# Fitting a nanobody to a deazaflavin-dependent oxidoreductase

Our target was a nitroreductase family deazaflavin-dependent oxidoreductase from a Thermoleophilaceae bacterium.

The target sequence: MEGPLPEVDPASFSSPFVQRMTKVAMSKPGTWFYMNVGARIDPFLMRVSRGRVDSGLGLMPVCVLTVKGAKSGIERRIQLVYFTDDGDPILMASSFGRPKHPAWYHNVKAASSVSLEAGGRSGRYRAVETEGAERERLYELAKQIYAGYGIYEQRASAVGRTVPVLRMK

The starting nanobody, numbered sequentially along its chain: QVQLQESGGGLVQAGGSLRLSCAASGSTSSIIAMGWYRQAPGKEREFVAAIRSNGITNYADSVKGRFTISRDNAKNTVYLQMNSLKPEDTAVYYCAVLTIDESVTSYWGQGTQVTVSS

Predicted structure:
């Protein structure tokens, strides 16, 4: 189904108030919906796992990026953590803090548009690399979903790499 | 790559207890959540419990108050303490691990049978 990806508020993952709200959303009906809807939109995870489970285990907001390899031309499907800001999907090219940006980042920058899928919805997007204060604000929000992004940021910085943060329009 | 080894399943009478363990090996530094799912005969696999790297736990309503998930970070091992077991808890229990690297990936154990006799 075409449409904007489900909204994901990073604050829902970190504070005591947010933890209480997360428990409500992770109640049996909410958990069933998230995992079952996620599983339907993520056939790649079905192939890379030996069971039918959303790769987020019901705890992580994920989308599937579809992009052609800039060199190979082969279509790739990659599952990524995402959240939304002003309705736009936000992606982090952290690559575990390694010295090089992940291949999908280069493929996305080379493409005029890419496909993102989540929550039974899909759309075409153009990547806009954020800078300065906007990039910093968005990265801090990503840490609310997963604090390990802070570790990755430190690793990347130590070798002169700034983790790209992409706004998908 | 992450490899998972479950243990601790078995046969137990209703009202009894079991403790499941799942040890992760390989590229474990990228693990952001570990948890348990179960699948009873003729039913879909269902969520039981999970623990995030920040210590936040989540439980299915059907096991709240009876099951406790915990993690030993030094051993990369997750445990499920199952108390007050009921026949309806009978299932194959699967350990699951979520990793984040360039992408989000889930890994699954082979499963361990838990059978609760009435």
């Amino acid at each position: 189904m075409e449409g904007p990806l489900p909204e994901v508020d990073p604050a829902s993952f970190s504070s005591p108030f947010v933890q209480r709200m997360t428990k409500v959303a992770m109640s049996k009906p909410g958990t069933w919906f998230y995992m079952n809807v996620g599983a339907r939109i993520d056939p790649f995870l079905m192939r890379v796992s030996r069971g039918r489970v959303d790769s987020g285990l019901g705890l992580m907001p994920v989308c599937v990026l579809t992009v052609k390899g800039a060199k190979s031309g082969i279509e790739r499907r990659i599952q990524l953590v995402y959240f939304t800001d002003d309705g736009d999907p936000i992606l982090m090219a952290s690559s575990f803090g390694r010295p090089k940006h992940p291949a999908w980042y280069h493929n996305v920058k080379a493409a005029s548009s890419v496909s993102l899928e989540a929550g039974g919805r899909s759309g075409r997007y153009r990547a806009v690399e954020t800078e300065g204060a906007e990039r910093e604000r968005l990265y801090e929000l990503a840490k609310q979903i997963y604090a390990g992004y802070g570790i990755y940021e430190q690793r990347a910085s130590a070798v002169g790499r700034t983790v790209p943060v992409l706004r998908m329009k | 790559q992450v490899q998972l080894q479950e243990s601790g399943g078995g046969l137990v009478q209703a009202g009894g207890s079991l403790r499941l363990s799942c040890a992760a090996s390989g590229s474990t530094s990228s693990i952001i959540a570990m948890g348990w799912y179960r699948q009873a005969p003729g039913k879909e696999r269902e969520f039981v419990a999970a623990i995030r790297s920040n210590g936040i736990t989540n439980y299915a309503d059907s096991v709240k108050g009876r099951f406790t998930i915990s993690r030993d970070n030094a051993k990369n091992t997750v445990y499920l303490q199952m108390n007050s077991l009921k026949p309806e808890d009978t299932a194959v229990y699967y350990c699951a691990v979520l990793t984040i690297d360039e992408s989000v990936t889930s890994y699954w154990g082979q499963g361990t049978q838990v059978t609760v006799s009435s």

Every structure and binding effect here was predicted by computation, and none was measured.

## 1. S106Y

Let's begin in the binder's CDR3, where S106Y came out behind the starting design in the prediction. The original serine only grazed the target's Ser55. With the much larger tyrosine, the model found no reliable binding pose, so we had no new contacts to explain the loss.

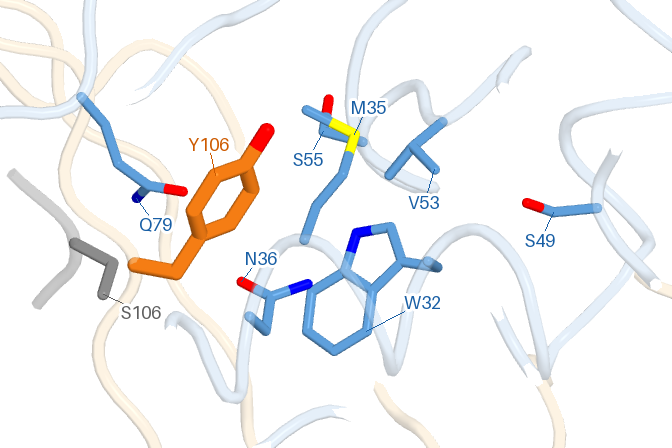
S106Y, with the old side chain in gray, the new one in orange, and target residues including Val53, Ser55 and Gln79 in blue. The close-ups each come from a single predicted structure, whose polar contacts are dashed; some don't hold up in repeat predictions, and the text doesn't count them.

## 2. S106V

S106V was also a predicted loss. Valine put a branched, nonpolar side chain where serine had brushed the target's Ser55, and the binder's placement again became uncertain.

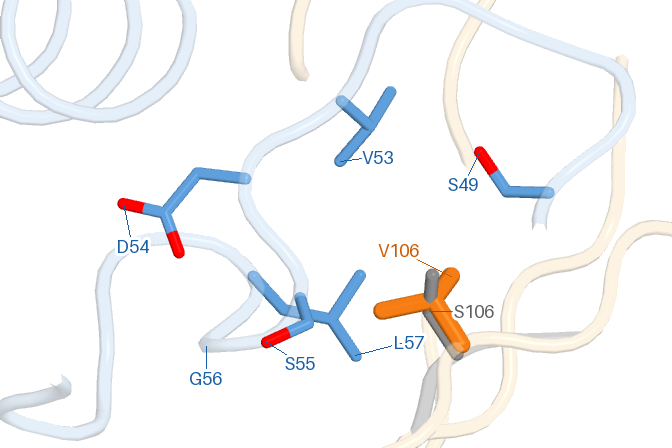
S106V laid onto the earlier pose, near target residues Val53 through Leu57.

## 3. S29N

Over in CDR1, S29N left the prediction about level. Asparagine, like serine, hardly reached the target's Phe96. The pose shifted and the binder's Arg52 gained a hydrogen bond to the backbone of target Ile145, to no clear benefit. The starting sequence remained our working design.

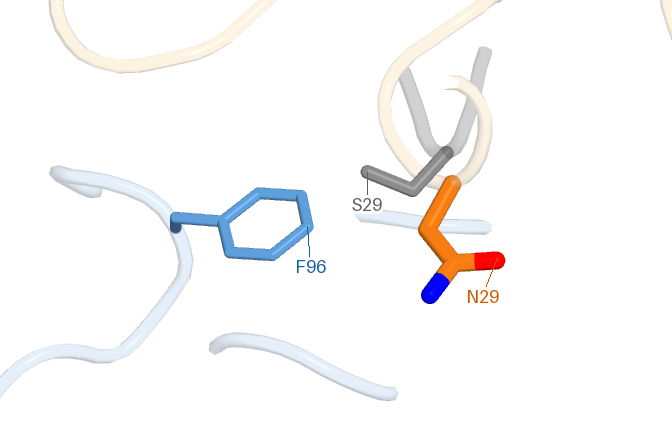
S29N beside the target's Phe96.

## 4. S106F

The S106F mutant was less likely to bind, by the model. An aromatic ring replaced the serine that had skimmed target Ser55, and no trustworthy pose emerged to tell us why that hurt.

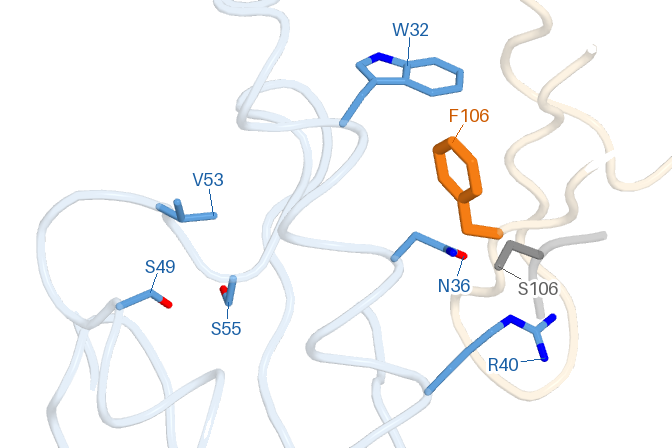
S106F with target residues including Trp32, Val53 and Ser55.

## 5. I32R

I32R, in CDR1, brought a predicted loss. Isoleucine had rested against the target's Met60 and Tyr146, whereas the arginine mutant could not be placed with confidence. A long, charged side chain plausibly suited that largely nonpolar patch poorly.

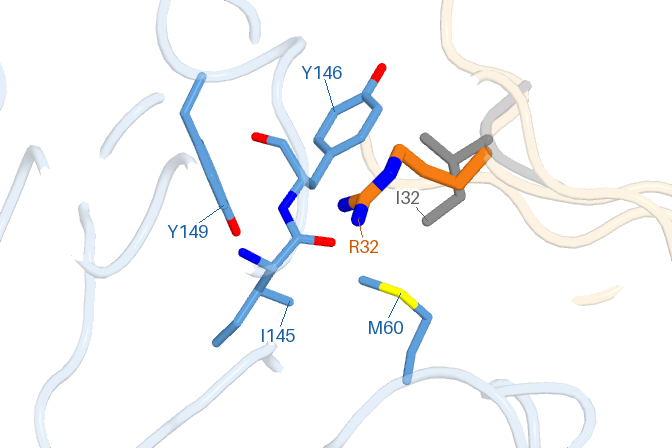
I32R laid onto the earlier pose, near target Met60, Ile145, Tyr146 and Tyr149.

## 6. E102D/S106I

The CDR3 pair E102D/S106I fell behind in the prediction. The binder's Glu102 had lain against target Ser95 and Pro102, with a backbone hydrogen bond to target Trp104, while its Ser106 had made little contact. One mutation shortened an acid and the other added nonpolar bulk. The resulting pose was uncertain, and we could blame neither alone.

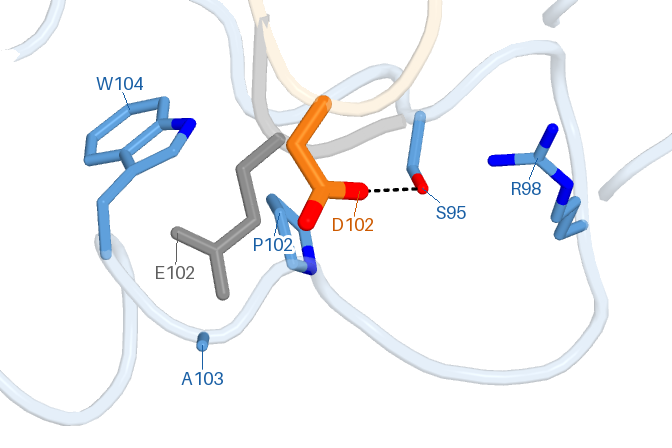
E102D with target residues including Ser95, Pro102 and Trp104.

## 7. I32V/N54D

I32V/N54D, spanning CDR1 and CDR2, gave a large predicted gain and became the working design. The binder's smaller Val32 kept target Tyr146 but let go of Met60. Its Asn54 had grazed target Phe13, and the aspartate replacing it had no lasting partner.

So where did the gain come from? Perhaps from the accompanying shift in pose. The binder's Ala50 now met target Leu57 and its Arg52 hydrogen-bonded to the backbone of target Ile145, although its Ile100 lost target Tyr149 and Tyr152. Remember that the same Arg52 bond had appeared with S29N without a gain. The contacts gave no full explanation, and neither mutation could claim the credit alone.

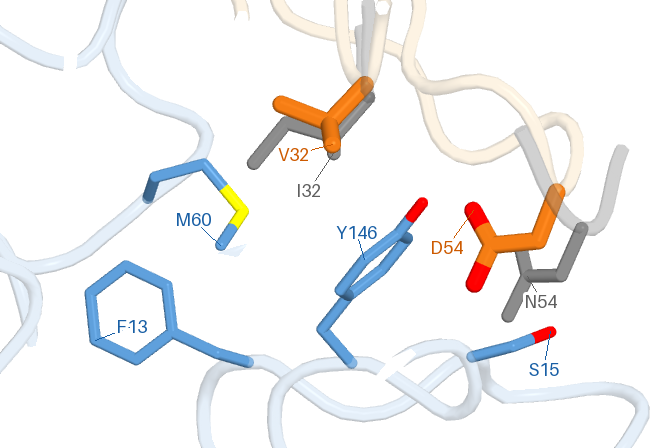
I32V/N54D with the target's Phe13, Ser15, Met60 and Tyr146.

## 8. S106Y

S106Y, now made on top of I32V/N54D, came out ahead in the prediction and was carried forward. Serine had only skimmed the target's Gln79. Tyrosine nestled against target Asp54, Gly56, Leu57 and Gln79, hydrogen-bonding to Gln79 and to the backbones of Asp54 and Gly56. As the pose shifted, the binder's Val32 reached target Met60 and its Thr57 bonded to the backbone of target Ala39.

Notice that this very mutation had been a predicted loss in the starting design. The intervening mutations may have positioned the binder so that tyrosine could use both its ring and its hydroxyl.

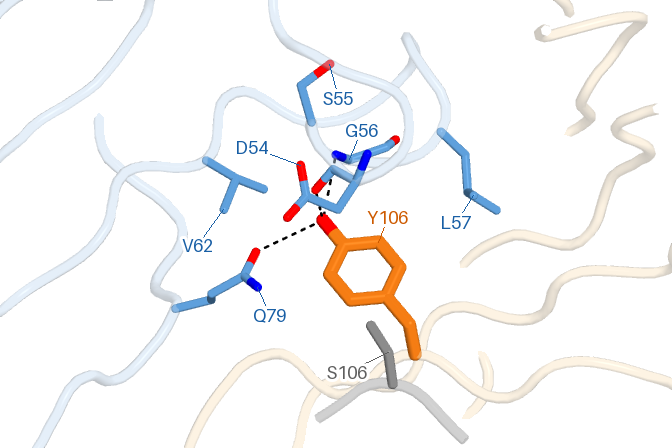
S106Y among target residues including Asp54, Gly56, Leu57 and Gln79.

## 9. Y106F

Y106F made the binder less likely to bind, by the model. Phenylalanine is tyrosine without the hydroxyl, and although it leaned on target Val53, Ser55 and Leu57, the hydrogen bonds were gone. The pose moved, bringing the binder's Trp108 onto target Val53 but undoing the new contacts of its Val32 and Thr57. That suggested the hydroxyl helped anchor the binder to this target loop.

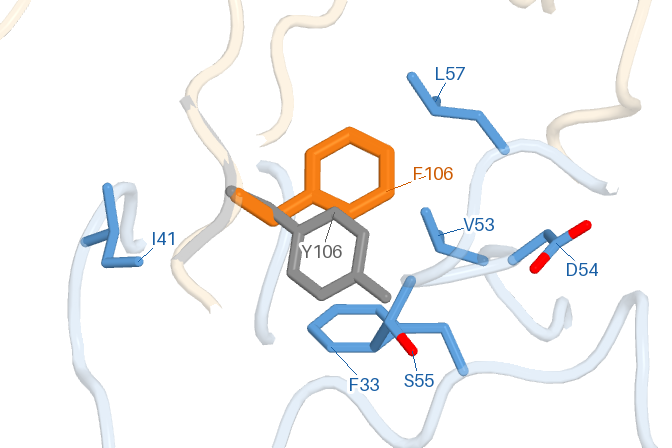
Y106F, with the old binder laid onto the new pose, near target residues including Val53, Ser55 and Leu57.

## 10. S53D

In CDR2, S53D produced a predicted gain and joined the working design. Serine had already hydrogen-bonded to the target's Tyr146. Aspartate kept that bond and also pressed against the tyrosine. A carboxylate is a good hydrogen-bond acceptor, so a better bond and a closer fit may both have contributed.

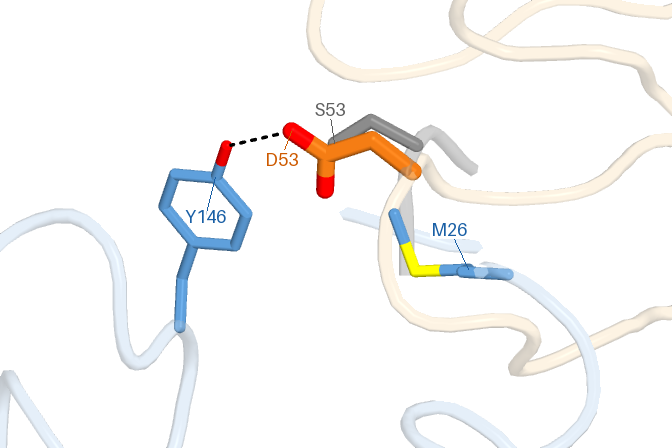
S53D with the target's Met26 and Tyr146.

## 11. I56G/S103G

I56G/S103G came out far behind in the prediction. The binder's Ile56, in CDR2, had lightly touched target Val18, Ile41 and Leu59, and its Ser103, in CDR3, had brushed target Ile78, Gln79 and Leu80. The mutant had no dependable pose. Such faint contacts hardly explained so large a loss, but glycine frees the backbone, and either loop may have become too flexible.

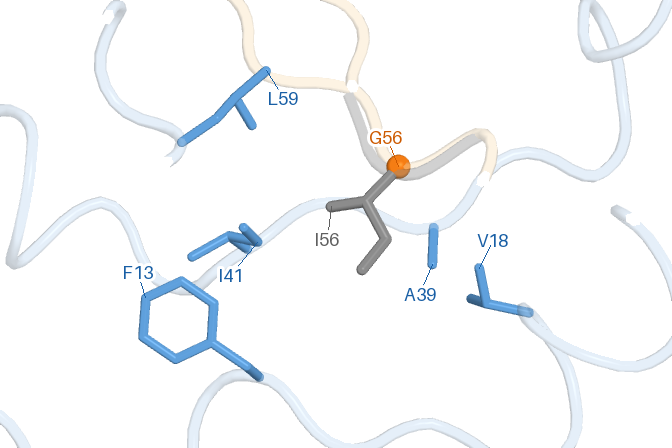
I56G laid onto the earlier pose, near target residues including Val18, Ile41 and Leu59.

## 12. S103Y

S103Y left predicted binding essentially unchanged and was not kept. In a shifted pose, tyrosine rested on the target's Ile78, where serine had only skirted the strand from Ile78 to Leu80. The added packing apparently bought little.

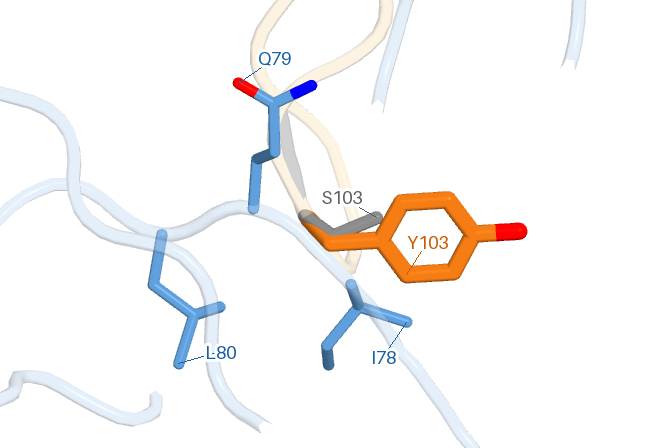
S103Y, with the old binder laid onto the new pose, beside target Ile78, Gln79 and Leu80.

## 13. D53L/S103L

With D53L/S103L we saw a large predicted loss. At binder position 53, leucine gave up both the hydrogen bond and the packing with target Tyr146 and found no steady replacement. The pose shifted, with the binder's Leu103 against target Ile78 and its Ile56 against target Gln19. Since tyrosine at 103 had met Ile78 harmlessly, losing the aspartate was the likelier cause, though neither leucine was tried alone.

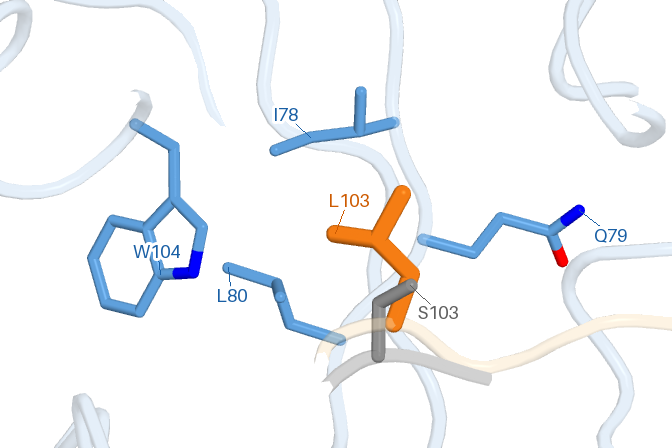
S103L, with the old binder laid onto the new pose, near target Ile78, Gln79, Leu80 and Trp104.

## 14. N58L

The CDR2 mutant N58L was, by the model, less likely to bind. Asparagine had touched target Leu59 and hydrogen-bonded to the backbone of target Gly58. Leucine lost that bond while contacting target Gln19, Arg20, Lys23, Gly58 and Leu59. The shifted pose also brought the binder's Phe47 onto target Lys23 and let its Tyr106 bond to the backbone of target Val53. Broader contact seemingly failed to make up for a well-placed polar group.

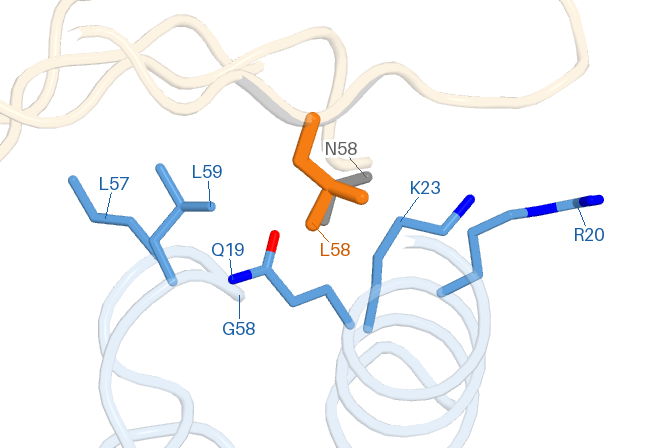
N58L, with the old binder laid onto the new pose, near target residues including Gln19, Lys23, Gly58 and Leu59.

## 15. T57H/Y106F

T57H/Y106F came out behind the working design in the prediction. In CDR2, histidine lost threonine's hydrogen bond to the backbone of target Ala39 and scarcely reached target Leu59, which the binder's Asn58 also stopped packing against. In CDR3, phenylalanine lay against target Ser55 and Leu57 without tyrosine's bonds to that loop's backbone. Y106F alone had already been a predicted loss, so histidine's share remained unclear.

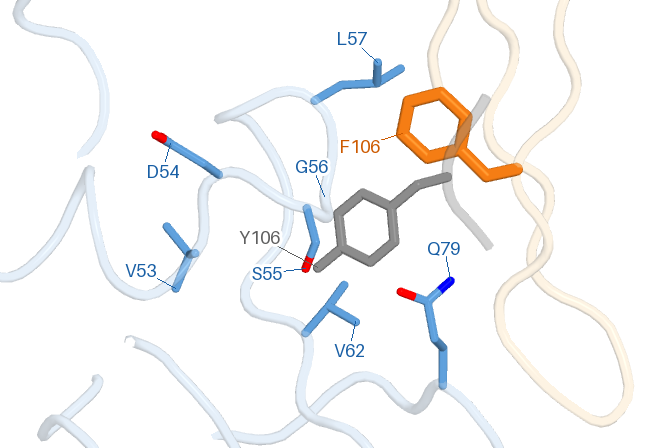
Y106F with target residues Val53 through Leu57, Val62 and Gln79.

## What this target wants from a binder

The best design overall was mutant 10, carrying I32V/S53D/N54D/S106Y. It came out far ahead of the start in the prediction, with a confidently modelled interface.

Its sequence: QVQLQESGGGLVQAGGSLRLSCAASGSTSSIVAMGWYRQAPGKEREFVAAIRDDGITNYADSVKGRFTISRDNAKNTVYLQMNSLKPEDTAVYYCAVLTIDESVTYYWGQGTQVTVSS

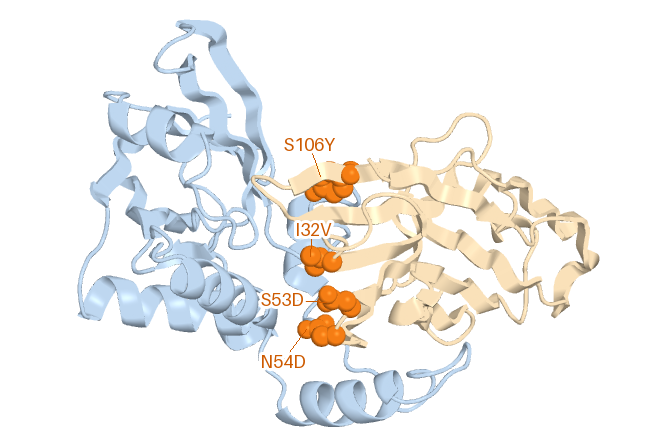
The whole final complex, with the target in pale blue, the binder in pale orange and the side chains changed by I32V/S53D/N54D/S106Y as orange spheres.

So what should you take away? The predictions favored a binder that gripped the target loop from Asp54 to Met60 by both side chains and backbone. The binder's Tyr37, Ala50 and Leu98 covered target Leu57, while its Tyr106, Asn58 and Arg52 hydrogen-bonded to the loop's backbone. At binder position 58, an amide beat leucine. At 106, the preference was a ring with a hydroxyl, but only once I32V/N54D was present.

Around target Tyr146, the predictions favored a compact nonpolar residue at binder position 32 and a short, hydrogen-bonding acid at 53. CDR3 also retained a salt bridge from its Asp101 to target Arg98, contact between its Glu102 and target Pro102, and backbone pairing between its Val104 and target Gln79.

The model disfavored arginine at binder position 32, the paired glycines at 56 and 103, and mutants that traded hydrogen-bonding side chains at 53, 58 or 106 for purely nonpolar ones. Extra packing alone brought no predicted gain, while the single mutations that came out ahead combined packing with hydrogen bonds.